# Nanobody edits against tRNA-(Ms[2]io[6]A)-hydroxylase

Target, tRNA-(Ms[2]io[6]A)-hydroxylase: MTDVLSAIHEFLPCRTPKRWIENALANQDLMLIDHAHCEKKAASTALSLMYRYVDNTDLLNKMSRLAREELRHFEQVLAIMKKRKVRYDHLTPARYAAGLRKEVRAEDPGRLVDVLVVGAIIEARSCERFAALAPHLDDKLADFYTGLLKSEARHYQDYLTLAEQAAGGAIDDRIEAFLTIEKSLIESPDTEFRFHSGPVA

Starting nanobody (both chains numbered sequentially): QVQLVESGGGLVQAGGSLRLSCAASGSIGSMRTMGWYRQAPGKQRELVAAIGSFGFKNYADSVKGRFTISRDNAKNTVYLQMNSLKPGDTAVYYCNLKQRREGRWEEYWGQGTQVTVSS

Computed backbone of the complex, before any changes:
Amino acid sequence: MTDVLSAIHEFLPCRTPKRWIENALANQDLMLIDHAHCEKKAASTALSLMYRYVDNTDLLNKMSRLAREELRHFEQVLAIMKKRKVRYDHLTPARYAAGLRKEVRAEDPGRLVDVLVVGAIIEARSCERFAALAPHLDDKLADFYTGLLKSEARHYQDYLTLAEQAAGGAIDDRIEAFLTIEKSLIESPDTEFRFHSGPVA
Amino acid sequence: QVQLVESGGGLVQAGGSLRLSCAASGSIGSMRTMGWYRQAPGKQRELVAAIGSFGFKNYADSVKGRFTISRDNAKNTVYLQMNSLKPGDTAVYYCNLKQRREGRWEEYWGQGTQVTVSS
Repeated sequence: MTDVLSAIHEFLPCRTPKRWIENALANQDLMLIDHAHCEKKAASTALSLMYRYVDNTDLLNKMSRLAREELRHFEQVLAIMKKRKVRYDHLTPARYAAGLRKEVRAEDPGRLVDVLVVGAIIEARSCERFAALAPHLDDKLADFYTGLLKSEARHYQDYLTLAEQAAGGAIDDRIEAFLTIEKSLIESPDTEFRFHSGPVA
Repeated sequence: QVQLVESGGGLVQAGGSLRLSCAASGSIGSMRTMGWYRQAPGKQRELVAAIGSFGFKNYADSVKGRFTISRDNAKNTVYLQMNSLKPGDTAVYYCNLKQRREGRWEEYWGQGTQVTVSS
């Protein structure tokens, strides 16, 4: 059976830069705050898809489960933050999600295909970053991030399954288009550290 | 590297059936689409059926309800069951594999197998 993390590495166009890992380790409070925001945003996106695509039963079931899992993860991050005396607060978002969504097509089914591909990419990068960070974190946070890998990988798979269904065929060209953008967002210098940011000087 | 070996082509009368097989060997990735294309003389190569990485099956309109694609992941083999064959199904049938490896797409083709449907 192919290792889920190995499949993620085959899929993504690059690994997280070492500079970003250094940024995260130096800014763990901010990392946790933004991680919590990302979990909540993922749940919100899943609900929005459910509101729009009422005729797609497989999508409805998968997004309902995803939303519940993301909100549970959100609560778990809040609990870790409380124990570490990190205050949850507002943050401006990373460039990552907006940069990916810039190329989403305007009309269905292309719009749905593209939104689902972007969702899969976000989940895959999150999984890759949890795995990249875990060896450098204290035991409790490392165990938590390692525990998230399975659910993030399932979300990745669910998004791609739904994207293939929506397209009624191959989605390779769309995946490549978004992954070209994703590589740039991950590797290019960024101005603010966030969980999905590029490296910051 | 991936090699694709096709089998099952041949001559059949209209209304008959054939089953094509395509076995993939070599460096097979977890994220892959396998399928069948066909090319009749003087025509462009066209998709017949494909099965995606996550099991979604796609068929050309001209073969829906008559052809069935299936996959055996343990053997890295894809099958095309062709029923109710028509003379218009006469073509060279090519196996195709497209996979994602090390952040890139790779595409491979079989050598083709002839299917001839006589009236």

Every structure, gain, loss and neutral effect described here was computed rather than measured.

## S to I at position 30

Binder S30, in CDR1, grazed target A7 and E10. Changing it to I was predicted to be neutral, and the parent sequence stayed. I30 packed against target A7, a contact that apparently added little in this pose.

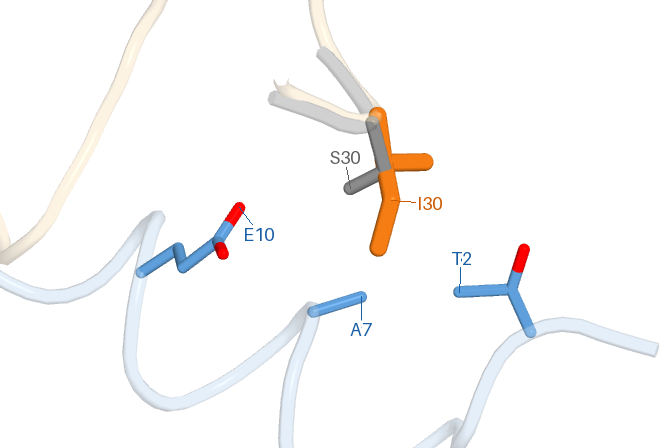
S to I at position 30 near target A7 and E10, with the old side chain gray, the new one orange and target residues blue. Here and below, any dashes link polar atoms that lie close in one sampled model; the text counts only contacts that most of the models share.

## G to Y at position 103

In CDR3, G103 made a backbone-to-backbone hydrogen bond with target E10. The Y mutant was a far poorer predicted binder, with no reliable pose. This close approach may have needed glycine's small size or flexibility.

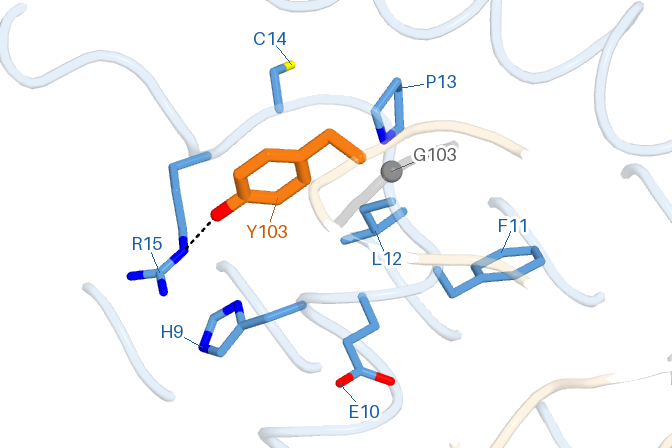
G to Y at position 103, beside target H9 through R15.

## F to D at position 56

The CDR2 residue F56 lay against target E164, Q165 and G168. Substituting D was predicted to be highly deleterious and left the binding mode uncertain. Losing the ring and placing a negative charge near target E164 could both have contributed.

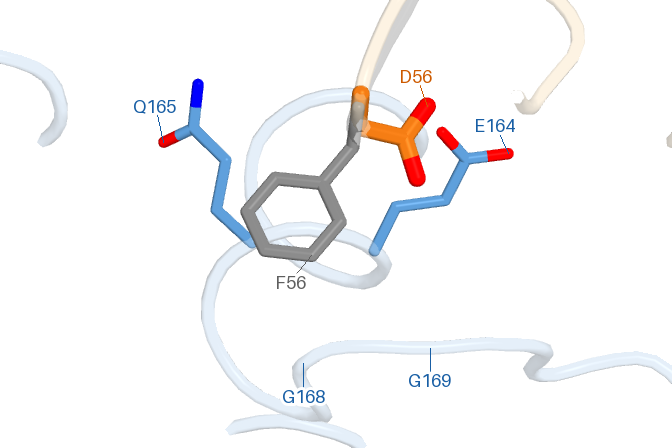
F to D at position 56, overlaid on the earlier pose with target E164, Q165, G168 and G169.

## G to A at position 52

G52, in CDR2, only brushed target E164. The edit to A was predicted to be beneficial and entered the parent sequence. A52 packed against target E164 and A170, suggesting that its methyl group filled a small gap.

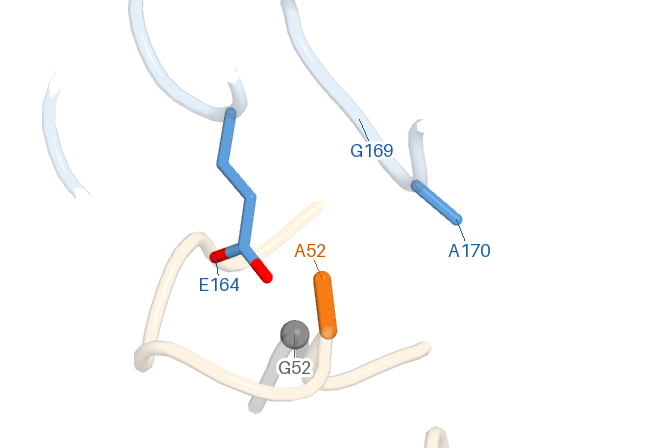
G to A at position 52, with target E164, G169 and A170.

## G to F at position 29, S to V at 30, E to F at 102, W to G at 105

In CDR1, G29 grazed target E10, and S30 grazed target A7 and E10. In CDR3, E102 hardly reached target E10, while W105 packed against target D172, I175 and E176 and hydrogen-bonded to the last. Together, the edits were predicted to stabilize the complex, and all were carried forward.

The pose shifted. V30 packed against target A7 and E10, with a backbone hydrogen bond to E10. F102 lay against target P13 and L179, its backbone bonding to target E176. F29 remained marginal, and G105 had no lasting contact. M31 moved from target F11 to the patch W105 had covered, while A52 lost its packing with target E164 and F54 with target Q157. The new nonpolar contacts plausibly helped, but no edit was isolated here.

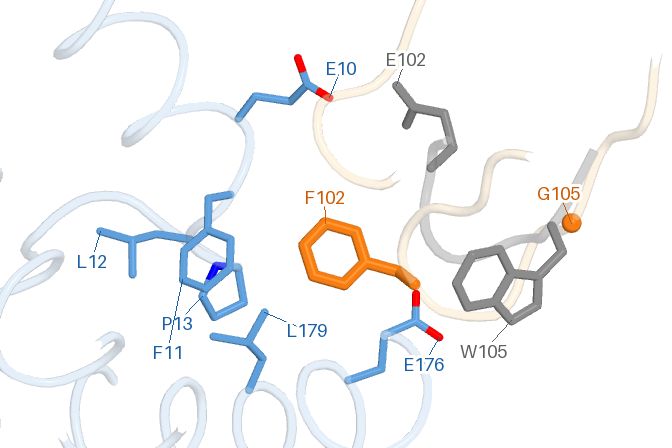
E to F at position 102 and W to G at 105, with the old binder overlaid on the new pose near target P13, E176 and L179.

## F to V at position 29

F29 made only glancing contact with target E10. Replacing it with V gave a much poorer predicted binder, so F was retained. V29 grazed the same residue, leaving the loss unexplained by contacts; the ring may have supported CDR1's shape.

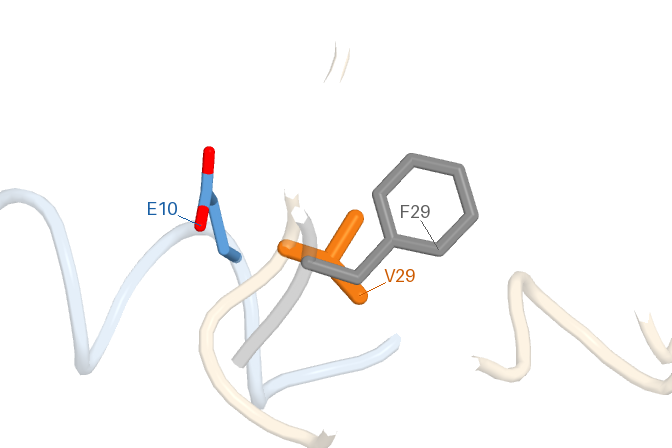
F to V at position 29, near target E10.

## M to L at position 31, A to G at 52, K to F at 98, R to E at 104

M31 packed against target D172, I175 and E176, and A52 lightly touched target E164 and A170. K98 and R104, in CDR3, had no persistent target contacts. The combination was predicted to be severely damaging and was dropped. No dependable pose emerged, and this mutant alone could not identify the cause.

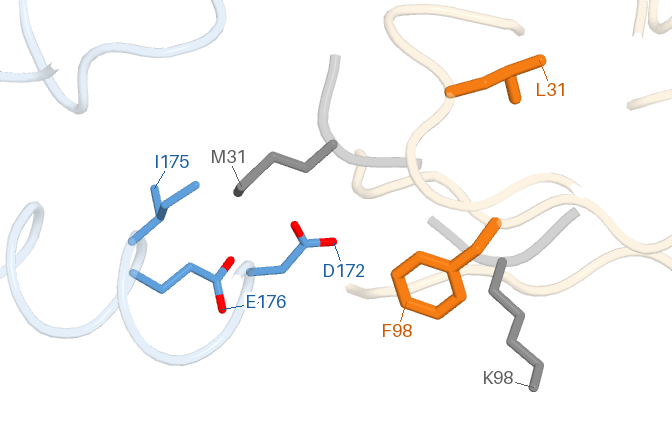
M to L at position 31 and K to F at 98, overlaid on the earlier pose with target D172, I175 and E176.

## M to L at position 31

This edit was next made alone, with M31 again starting against target D172, I175 and E176. The mutant was a better predicted binder and became the parent sequence. L31 kept the packing with target D172 and I175 but not E176. Its shorter, branched side chain may have fitted more snugly, and the preceding loss probably involved the other edits.

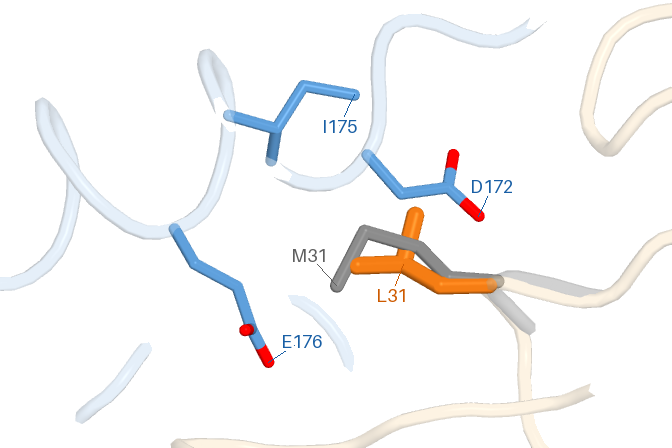
M to L at position 31, with target D172, I175 and E176.

## M to R at position 34

M34, in CDR1, had no sustained contact with the target. R was predicted to be tolerated, with no real change, and was not adopted. It also stayed off the interface, which probably explained the indifference.

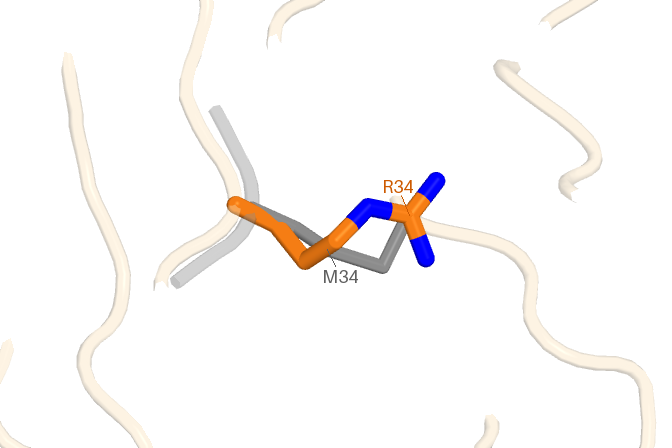
M to R at position 34, with no target residue close enough to draw.

## L to V at position 31, R to P at 101, F to L at 102, G to R at 103

L31 rested on target D172 and I175, and R101 on target E10. F102 covered target P13 and L179 and bonded through its backbone to target E176, which G103 skimmed. These edits were predicted to destabilize the complex greatly and were discarded. The pose was unresolved. Smaller side chains at 31 and 102 may have loosened packing, or proline and the loss of glycine may have distorted CDR3.

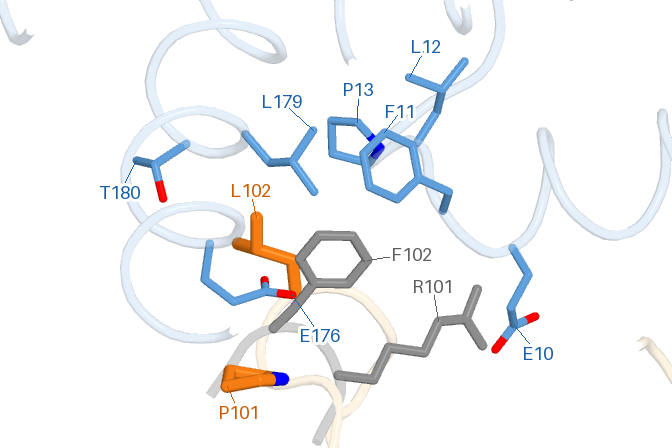
F to L at position 102 and R to P at 101, near target E10, P13, E176 and L179.

## L to Y at position 31

In the parent sequence, L31 contacted target D172 and I175. Y was predicted to be strongly deleterious, so L remained. The pose shifted and Y31 met target A7 instead. A52 regained packing with target E164, but S53 lost its hydrogen bond to target D172 and F54 its packing with target I175. The ring was probably too bulky for leucine's site.

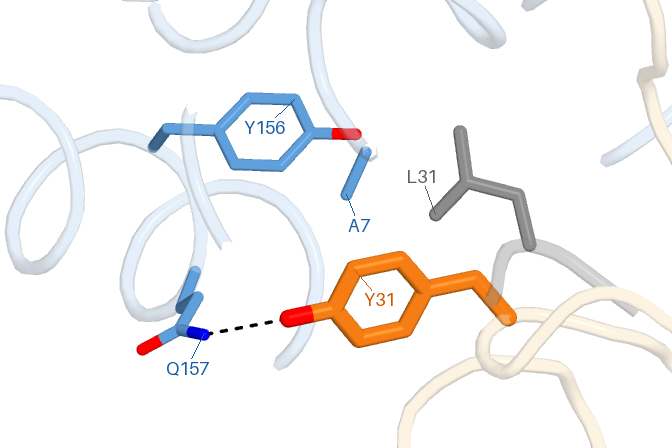
L to Y at position 31, with the old binder overlaid on the new pose near target A7, Y156 and Q157.

## F to V at position 29, S to G at 53, F to P at 54, G to S at 55

F29 grazed target E10. In CDR2, the backbones of S53, F54 and G55 all hydrogen-bonded to target E164. S53 also bonded to target D172, while F54 bonded to target T161 and packed against target L160, E164 and I175. The mutant was a far poorer predicted binder and was set aside. It had no credible pose. Proline lacks a backbone NH and could have disrupted the bonding, although V29 had already been costly alone.

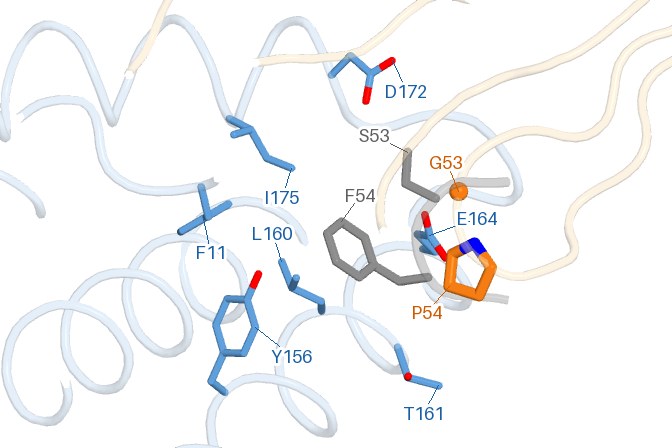
F to P at position 54 and S to G at 53, near target L160, T161, E164, D172 and I175.

## F to G at position 56, K to G at 98, R to E at 104, E to S at 106

F56 spanned target E164, Q165, G168 and G169, with a backbone hydrogen bond to E164. The other three residues, all in CDR3, made no steady contacts. Heavy damage was predicted, and the parent sequence stood. No pose could be trusted. Losing the ring was a plausible cause, as with D56, but was not isolated.

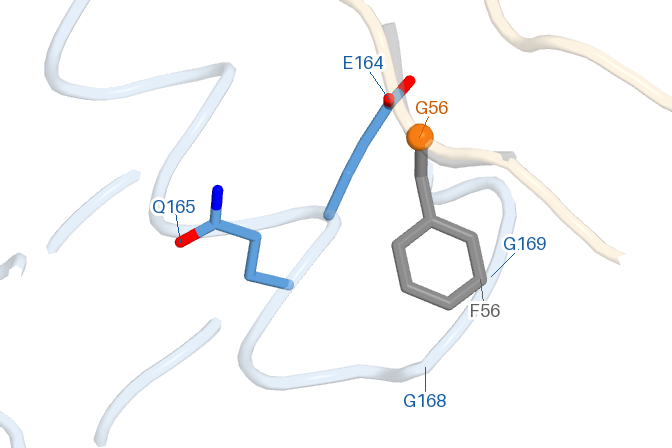
F to G at position 56, overlaid on the earlier pose with target E164, Q165, G168 and G169.

## A to G at position 52

A52 now packed against target A170. Reverting it to G was predicted to destabilize the complex markedly, so A was kept. G52 merely brushed target E164, again suggesting that the methyl group filled space or steadied CDR2. This edit could also have contributed to the loss when it accompanied L31, F98 and E104.

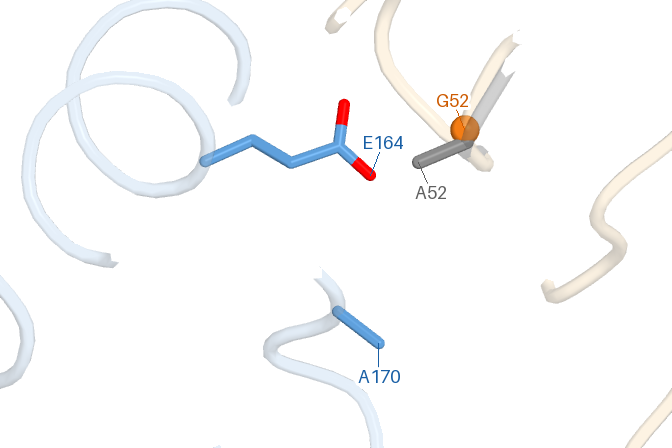
A to G at position 52, with target E164 and A170.

## A to R at position 52, F to H at 54, G to I at 55, R to E at 101

A52 contacted target A170, and R101 target E10. F54 packed against target L160, E164 and I175, its backbone bonding to target T161 and, like that of G55, to target E164. The set was predicted to be highly deleterious and was not retained. Placement became uncertain. Crowding at 52 and 55, a more polar ring at 54, or repulsion between E101 and target E10 could each have mattered.

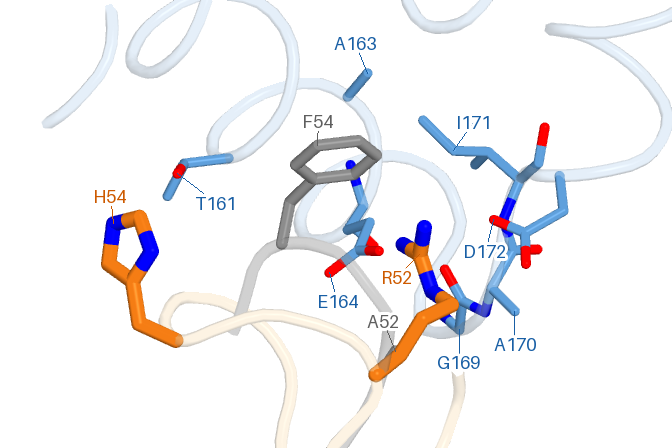
F to H at position 54 and A to R at 52, overlaid on the earlier pose near target T161, E164 and A170.

## V to S at position 30

V30 packed against target A7 and E10 and made a backbone hydrogen bond to E10. Restoring S yielded a much poorer predicted binder, so V stayed. The mutant lacked a convincing pose. Since I had been neutral in the starting design, nonpolar packing here apparently depended on the shifted pose or on valine's particular size.

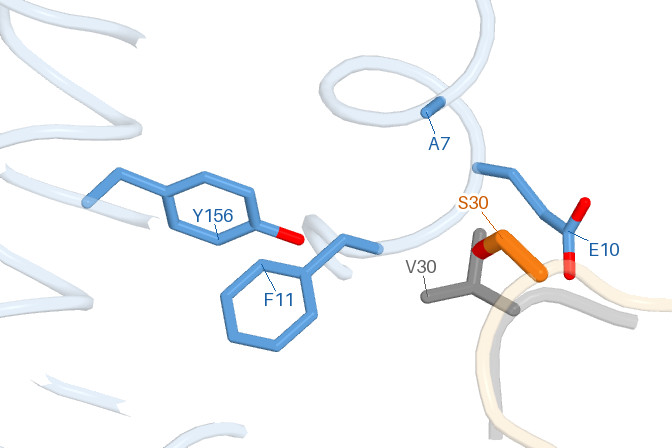
V to S at position 30, overlaid on the earlier pose near target A7, E10, F11 and Y156.

## The final design and what the target favored

The best design carried F29, V30, L31, A52, F102 and G105. It was a far better predicted binder than the starting nanobody, with a confidently modelled interface.

Final sequence: QVQLVESGGGLVQAGGSLRLSCAASGSIFVLRTMGWYRQAPGKQRELVAAIASFGFKNYADSVKGRFTISRDNAKNTVYLQMNSLKPGDTAVYYCNLKQRRFGRGEEYWGQGTQVTVSS

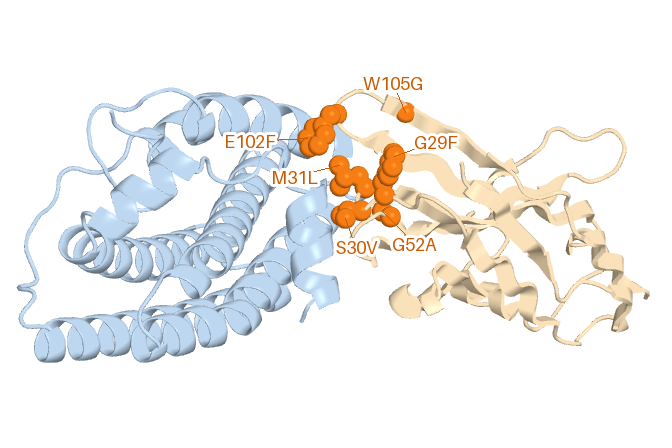
The whole final complex, with the target pale blue, the binder pale orange and side chains that differ from the start as orange spheres.

The predictions favored closely sized nonpolar side chains: V30 against target A7 and E10, L31 against target D172 and I175, and A52 against target A170. F29 was preferred over V despite scant contact. Aromatic rings at 54, 56 and 102 covered the target around L160, Q165 and P13, respectively, although only 56 was edited alone.

Polar contacts centered on target acids. The backbone of binder residues 53 to 56 bonded to target E164, and S53 also bonded to target D172. R100, never edited, formed a salt bridge with target E176, and R101 lay against target E10.

The predictions argued against V at 29, S at 30, Y at 31, G at 52 and, in the starting pose, D at 56 and Y at 103. Combined edits that rewrote binder residues 52 to 55 or 101 to 103 also fared poorly, so the models favored preserving the final shapes of those loops.